Mutational analysis of an antibody Fv modelled against a DUF47 protein

The target is a DUF47 domain-containing protein from Bacillota, possibly a single domain of it. The site is a largely helical surface with adjoining loops. All structures and binding effects described here are computed, not measured.

Target sequence: MGWNLKPKEDKFYELFRDSSEIVCSGATVLLDAMDEYERMPEKLVEINRLEDEGDSVIQTILDKLNQTFLTPFDREDIYTLARELDRILDHIHGTIEKMVLYRTGRPTSDVRELAAVLLKATEEIKQVILKLEDLKANYDQVLQRCEMIKQFENKGDHLYRLGVATLFDQVKDPIEVIKWKEVYEHLETALDHCEDVANLLKGVALKYA

Starting Fv: VH: EVQLVESGGGLIQPGGSLRLSCAASGLRIRRKKMHWVRQAPGKGLEWVSVLDKDGETNYADSVKGRFTISRNNSKNTLYLQMNSLRAEDTAIYYCARIRTPNSNSWGQGTLVTVSS VL: DIQMTQSPSSVSASVGDRVTITCRASQGNLGLLAWYQQKPGKAPQLLIYAASYLQSGVPPRFSGSGSGTDFTLTITSLQPEDFASYYCQQFDLSGRATFGGGTKVEIK

The predicted pose of the binder on its target:
Amino acid sequence: MGWNLKPKEDKFYELFRDSSEIVCSGATVLLDAMDEYERMPEKLVEINRLEDEGDSVIQTILDKLNQTFLTPFDREDIYTLARELDRILDHIHGTIEKMVLYRTGRPTSDVRELAAVLLKATEEIKQVILKLEDLKANYDQVLQRCEMIKQFENKGDHLYRLGVATLFDQVKDPIEVIKWKEVYEHLETALDHCEDVANLLKGVALKYA
Amino acid sequence: EVQLVESGGGLIQPGGSLRLSCAASGLRIRRKKMHWVRQAPGKGLEWVSVLDKDGETNYADSVKGRFTISRNNSKNTLYLQMNSLRAEDTAIYYCARIRTPNSNSWGQGTLVTVSS
Amino acid sequence: DIQMTQSPSSVSASVGDRVTITCRASQGNLGLLAWYQQKPGKAPQLLIYAASYLQSGVPPRFSGSGSGTDFTLTITSLQPEDFASYYCQQFDLSGRATFGGGTKVEIK
Repeated sequence: MGWNLKPKEDKFYELFRDSSEIVCSGATVLLDAMDEYERMPEKLVEINRLEDEGDSVIQTILDKLNQTFLTPFDREDIYTLARELDRILDHIHGTIEKMVLYRTGRPTSDVRELAAVLLKATEEIKQVILKLEDLKANYDQVLQRCEMIKQFENKGDHLYRLGVATLFDQVKDPIEVIKWKEVYEHLETALDHCEDVANLLKGVALKYA
Repeated sequence: EVQLVESGGGLIQPGGSLRLSCAASGLRIRRKKMHWVRQAPGKGLEWVSVLDKDGETNYADSVKGRFTISRNNSKNTLYLQMNSLRAEDTAIYYCARIRTPNSNSWGQGTLVTVSS
Repeated sequence: DIQMTQSPSSVSASVGDRVTITCRASQGNLGLLAWYQQKPGKAPQLLIYAASYLQSGVPPRFSGSGSGTDFTLTITSLQPEDFASYYCQQFDLSGRATFGGGTKVEIK
């Protein structure tokens, strides 16, 4: 009876919850930065702090993965989830950093909406991660929320394509086009990573439900 | 707390080579922007090189083609390979994490003296 | 490339004096100008970031101001520990850092 027991590694679930909370906090700082452009240097200080905290949590996950023989789900999936969460935060940081470095000015409503969509996607990722400890009980919710993340990524892709098309159509200064295109690219890439997380977590649910 | 410790400095003849090391603790340098900054005796600070989080590099014009920045993630160590050294390369070399706007960690430096 | 012109190169001052150091950038402000203090034999220490924000632990007698291309560091009542060299610094878009030439604040 006992030789099929899995190790009690609730520390992985706790660490992923911590990481997902930090990512949500980063997306919140980003959306606030869109509304408060004049305070962008202060927002960059805050996102730097969150990136350091997130990196510490991710490094703890990776160190623990090397020390643990039996893991709650596939080691490759644990590594990939950690990496993808780190990448989301990297691009949130890149968005804020580029807006400061390029002196872009206040974002359009389209750019703000893309940041809002990203926040919603990170909130759903957090909810899925909270449900990973009991996939049998939470299977349908996990799948539903992963589909919601996909829908947010689809909305973000539409906003990205329309926004970039508008840049090329209506903005005459090619330097301004390049600056804003890079901002759009960071935001869309963050959402692409959110979708990659959703696809990974859907796969974990299918393996272990 | 972050600590950066440089080593590998010393006396070398013009045309020689040295490799500087910067051992980090309290910070994993993997995917971190890292800098080398130098200061000639009695002079100001001069930026030398950066290695960014994606592995892209940039160099001051005075050292381009002669110096190479790199890192070893498993040893948590940043390097500066210095070739074809000249007298004007004589300086204290600092390893630094300079992250805009306010994240700053510096080593105490290692002296490189280039003279015949 | 951003060039940073810092003045004066040195100043002799007494304890209690007001000291003003200026930094002019060759290109417009990115909002990320930093001021560093360096004591002899020590690594530089960040003093002010984003032109006017004090780093944690920096006494309020230090202040930074300026925008565009012209920036100022002010010490309103010089203390014995403030005798040091001061540098301004900015990054360009390629990630290169540029430092001003420095200002040495010496005891009169």

The prefixes H: and L: mark the binder's heavy and light chains, and unprefixed residues belong to the target. Numbering is sequential along each chain. In the starting model, basic residues of CDR-H1 and CDR-H3 meet E51, D52, D55 and D90, while the light chain covers E42, V45 and V100 to Y102. Each candidate is compared with the parent sequence, the best design at that point.

1. H:R31Y with L:Y53N is predicted to be strongly unfavorable for binding. In the parent, H:R31 of CDR-H1 forms a salt bridge with D90 while lying against the similarly charged R87, and L:Y53 of CDR-L2 hydrogen-bonds to E42. The candidate yields no reliable pose. Losing either interaction could be responsible, and neither mutation is kept.

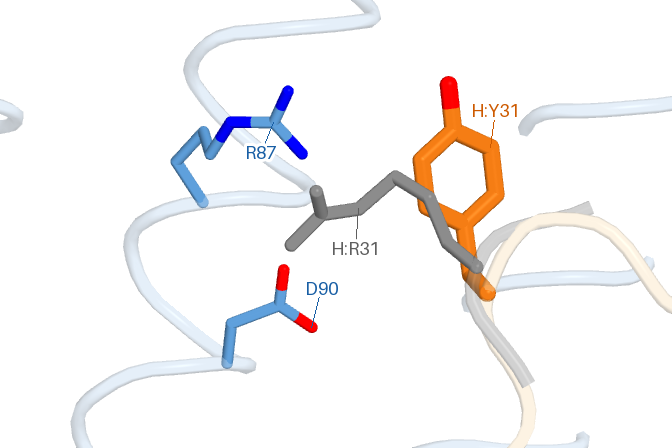
H:R31Y near R87 and D90, overlaid on the parent pose, with the old side chain gray, the new one orange and target residues blue. Here and below, any dashes link polar atoms that lie close in one sampled model; the text follows the consensus of the predictions, so the two can differ.

2. With L:N29K and L:G31T, predicted engagement of the target persists essentially unchanged. Position 29 of CDR-L1 grazes R103 before and after, and the threonine adds only a glancing contact with the same residue. Both positions appear peripheral, and the parent stands.

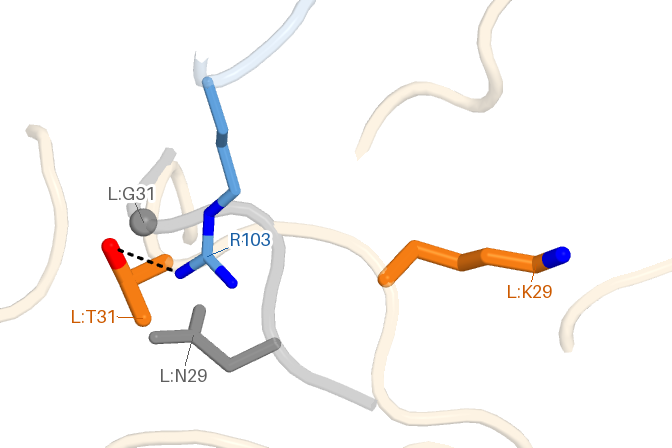
L:N29K and L:G31T near R103, with the parent overlaid on the new pose.

3. Carrying H:P101N, the binder is expected to bind about as before. The CDR-H3 proline rests on L44 and V45, whereas asparagine lies against V45 and N48, and the backbone hydrogen bond from H:T100 to N48 disappears. This rearrangement brings no net gain and is not retained.

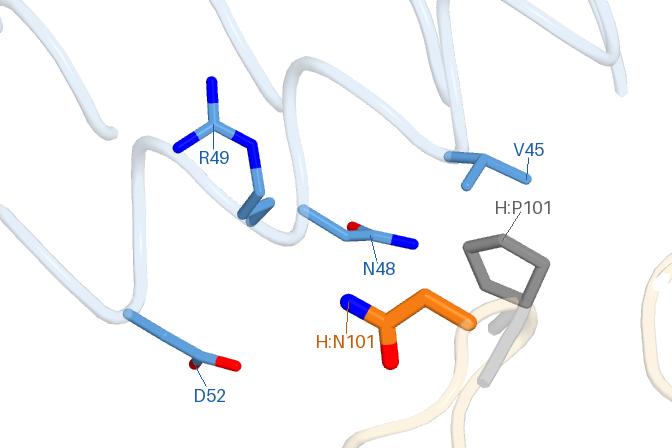
H:P101N near V45, N48, R49 and D52, with the parent overlaid on the new pose.

4. L:L30Q is computed to be neutral for binding. This CDR-L1 position trades nonpolar contact with L101 for a backbone hydrogen bond to R103. The exchange may roughly balance, and the parent keeps its leucine.

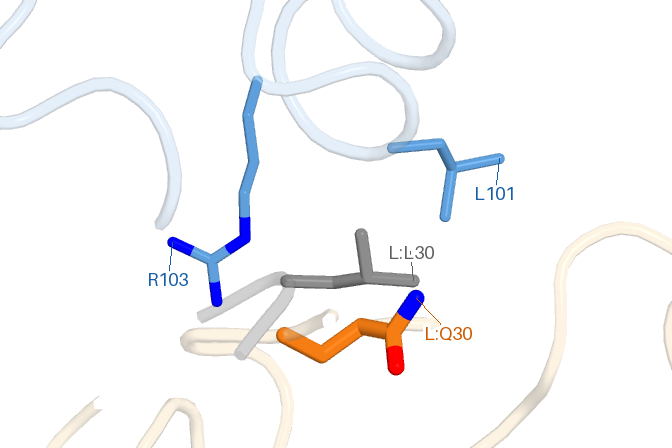
L:L30Q beside L101 and R103.

5. Modelled engagement by the H:K32R variant wanes. The CDR-H1 lysine forms a salt bridge with D55, but with arginine the complex cannot be placed with confidence. Since charge is conserved, the larger guanidinium group may fit this spot poorly. Lysine stays.

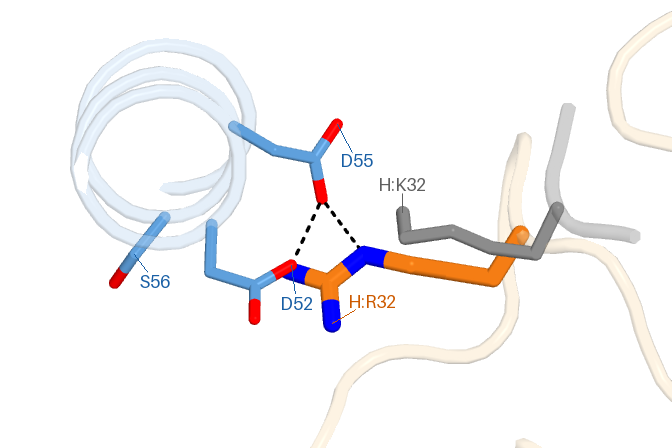
H:K32R near D52, D55 and S56.

6. With H:R28H, the binder is predicted to bind much as it did. The CDR-H1 arginine lies against Q59; histidine keeps that contact and adds S56, while H:R30 gains a salt bridge with D86. Arginine therefore seems dispensable here, although the parent is unchanged.

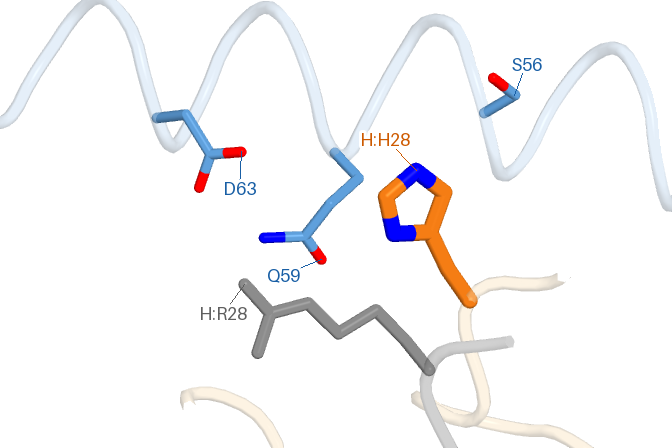
H:R28H near S56, Q59 and D63.

7. H:R31K with H:R99L is predicted to be highly unfavorable. In the parent, H:R31 pairs with D90, and H:R99 of CDR-H3 bridges E51 and D52 and hydrogen-bonds to the backbone of N48. No dependable pose emerges for the candidate, which is discarded. Leucine cannot complement those carboxylates, but the shorter lysine may also contribute.

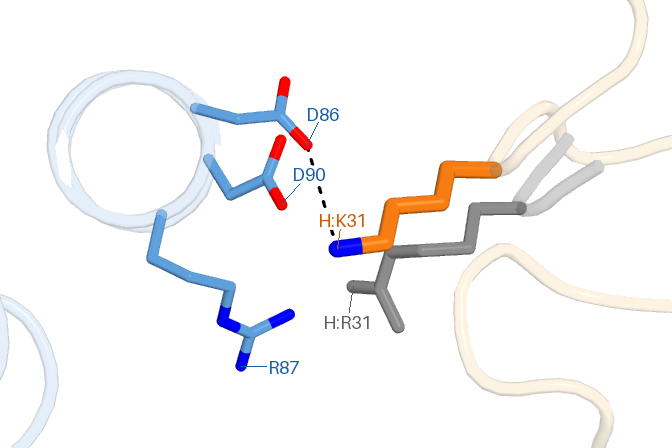
H:R31K near D86, R87 and D90.

8. With H:K33R and H:T100L, computed engagement intensifies. In CDR-H1, arginine reaches E97 to form a salt bridge where lysine had no stable partner. In CDR-H3, leucine preserves the backbone hydrogen bond to N48. The pose shifts: the L:G28 backbone bonds to R103, L:L30 moves from L101 to Y37, and L:L32 meets P41. The contributions cannot be separated, and both mutations enter the parent sequence.

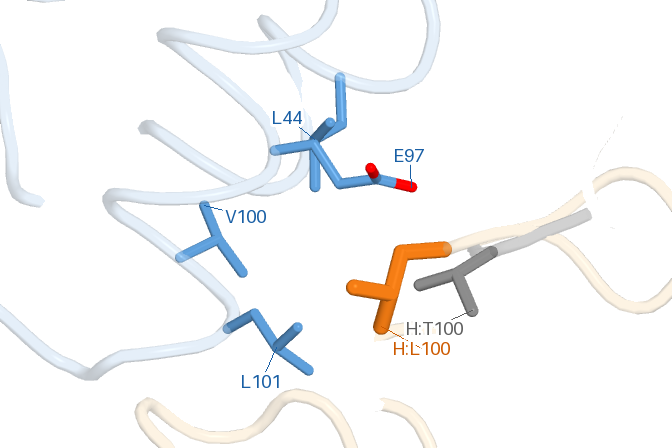
H:T100L near L44, E97, V100 and L101.

9. Bearing H:R33W and L:Y53I, the binder is expected to bind far less readily. Tryptophan loses the E97 salt bridge, and isoleucine still touches E42 but cannot hydrogen-bond to it. The pose moves, giving up the light-chain contacts with Y37 and P41. Nonpolar groups plausibly suit these acidic partners poorly, and the pair is dropped.

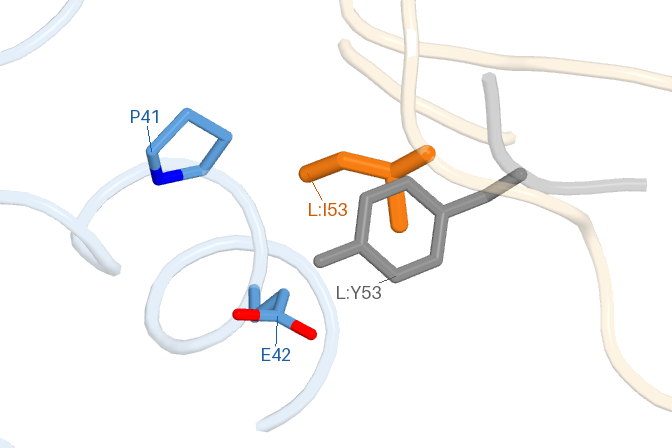
L:Y53I beside P41 and E42.

10. H:R28Y with H:R33N is neutral for predicted binding. Tyrosine lies against S56 and Q59 without the arginine's hydrogen bond to Q59, and asparagine loses E97. In a shifted pose, H:L100 gains L101 and L:Y53 bonds to the E38 backbone. The parent stands, but its E97 salt bridge appears replaceable, so that loss alone may not explain candidate 9.

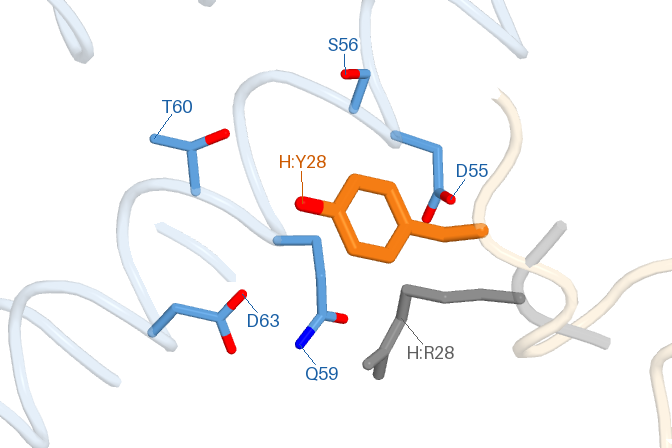
H:R28Y near D55, S56, Q59, T60 and D63.

11. With L:F91V and L:L93V in CDR-L3, modelled engagement holds steady. Valine at 91 only brushes L101 and lacks the phenylalanine's backbone hydrogen bond to R103, while valine at 93 keeps the contact with Y102. L:L32 takes up L101 and the L:N29 backbone bonds to R103, which may compensate. Neither mutation is carried forward.

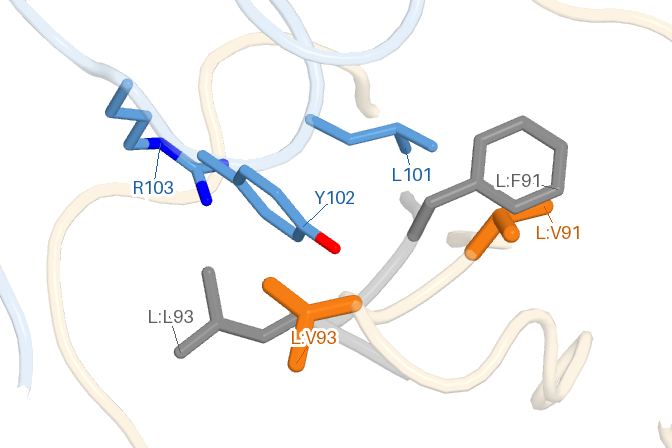
L:L93V and L:F91V beside L101, Y102 and R103.

12. With H:L100K and L:G28L, the binder is predicted to bind much less readily. Both parent residues make backbone hydrogen bonds, to N48 and R103 respectively, and the candidate has no trustworthy pose. Lysine may place charge against a largely nonpolar patch, or CDR-L1 may need the flexibility of glycine. Both are rejected.

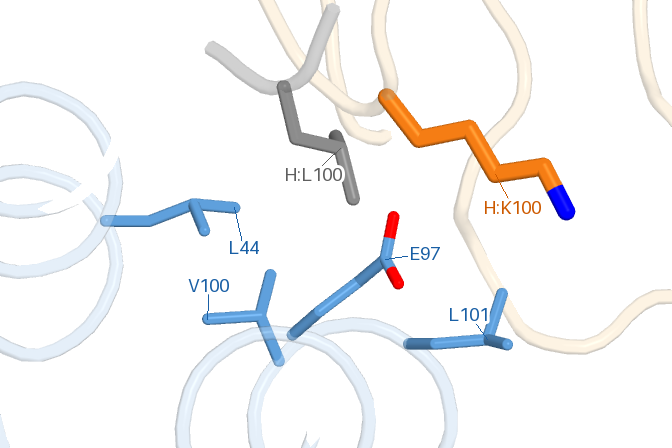
H:L100K near L44, E97, V100 and L101.

13. H:R30T with L:L93G is computed to be favorable for binding. Position 30 of CDR-H1 has no stable contact in either form. Glycine gives up the leucine's contact with Y102 and only skims L101 to R103, while H:L100 gains L101 and L:L32 moves from V100 to L44. Removing bulk may let neighboring residues settle, though the contacts do not clearly explain the gain. This candidate becomes the parent sequence.

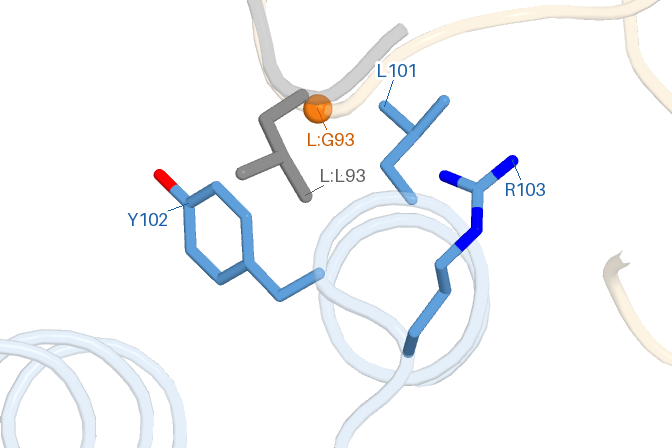
L:L93G beside L101, Y102 and R103.

14. Predicted engagement by the L:F91I variant weakens. Isoleucine still rests on L101, but the backbone hydrogen bond to R103 is lost, as is a salt bridge between H:K53 of CDR-H2 and E51. Valine was tolerated in candidate 11, alongside L:L93V in an earlier parent, so the value of the ring probably depends on its surroundings. Phenylalanine remains.

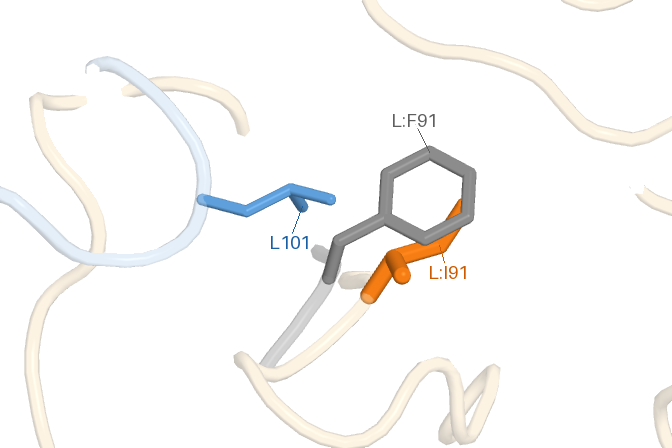
L:F91I beside L101.

15. Carrying H:R31K and L:L30P, the binder is expected to bind far more weakly. Lysine loses the arginine's contacts with R87 and D90, and proline loses the leucine's contacts with Y37 and M40. H:K53 also releases D90 and H93, and H:R97 releases E51. Positive charge alone seems insufficient to hold D90, although proline may also distort CDR-L1. The parent is retained.

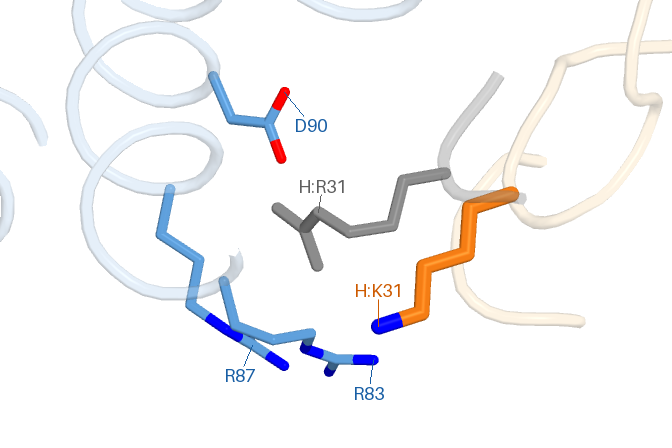
H:R31K near R83, R87 and D90.

16. H:P101A is predicted to be strongly favorable for binding. Alanine keeps L44 and relinquishes V45. H:L100 loses its backbone hydrogen bond to N48 but gains contact with E97, while H:R99 bonds to the N48 backbone and H:R97 pairs with D52. Because asparagine was neutral in an earlier parent, a small side chain may matter as much as removing the proline ring. The mutation is kept.

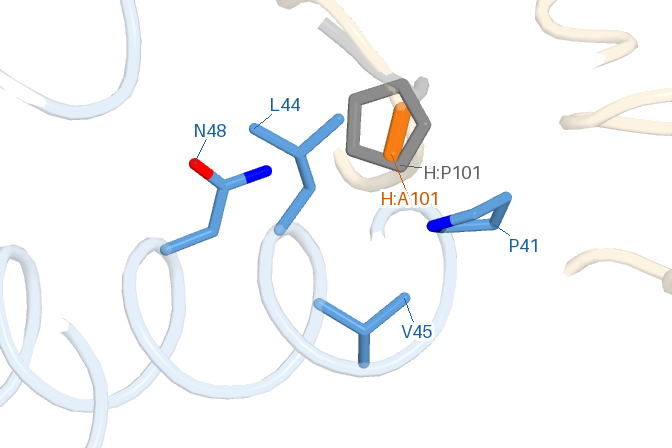
H:P101A near P41, L44, V45 and N48.

Candidate 16 is the best design overall, with a confidently modelled interface and predicted binding far above that of the start. It carries H:R30T, H:K33R, H:T100L, H:P101A and L:L93G.

Final Fv: VH: EVQLVESGGGLIQPGGSLRLSCAASGLRITRKRMHWVRQAPGKGLEWVSVLDKDGETNYADSVKGRFTISRNNSKNTLYLQMNSLRAEDTAIYYCARIRLANSNSWGQGTLVTVSS VL: DIQMTQSPSSVSASVGDRVTITCRASQGNLGLLAWYQQKPGKAPQLLIYAASYLQSGVPPRFSGSGSGTDFTLTITSLQPEDFASYYCQQFDGSGRATFGGGTKVEIK

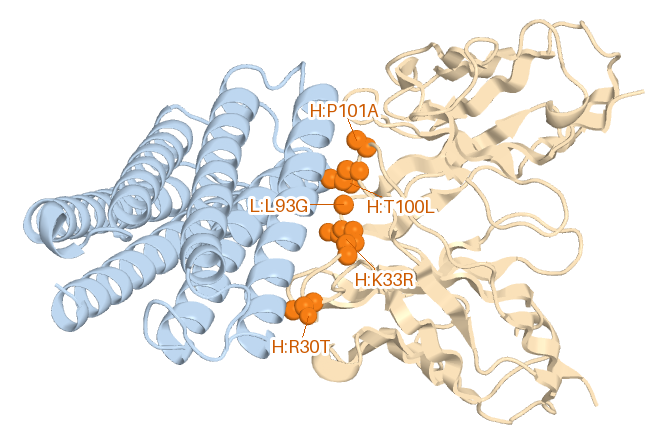
The final complex, with the target pale blue, the binder pale orange and side chains that differ from the start as orange spheres.

The predictions favor a binder that meets the target's acidic residues with basic side chains: H:R97 and H:R99 at E51 and D52, H:K32 at D55, and H:R31 with H:K53 at D90. Shape appears to matter along with charge. Arginine at H:32 is disfavored, and every candidate replacing H:R31 fares much worse, although each carries a second mutation. H:R28 and H:R33 add salt bridges but appear more replaceable.

On the nonpolar patch of L44, V100 and L101, the models favor leucine at H:100 beside a small alanine at H:101, the only isolated mutation to give a gain. The light chain complements this with leucines against Y37, M40, P41 and L44, phenylalanine at L:91 against L101, and backbone hydrogen bonds to R103, while L:93 needs no side chain. The predictions argue against isoleucine at L:91 and, on the weaker evidence of paired mutations, against removing the charge at H:99, adding charge at H:100, introducing tryptophan at H:33, losing the tyrosine at L:53, or placing leucine at L:28 or proline at L:30.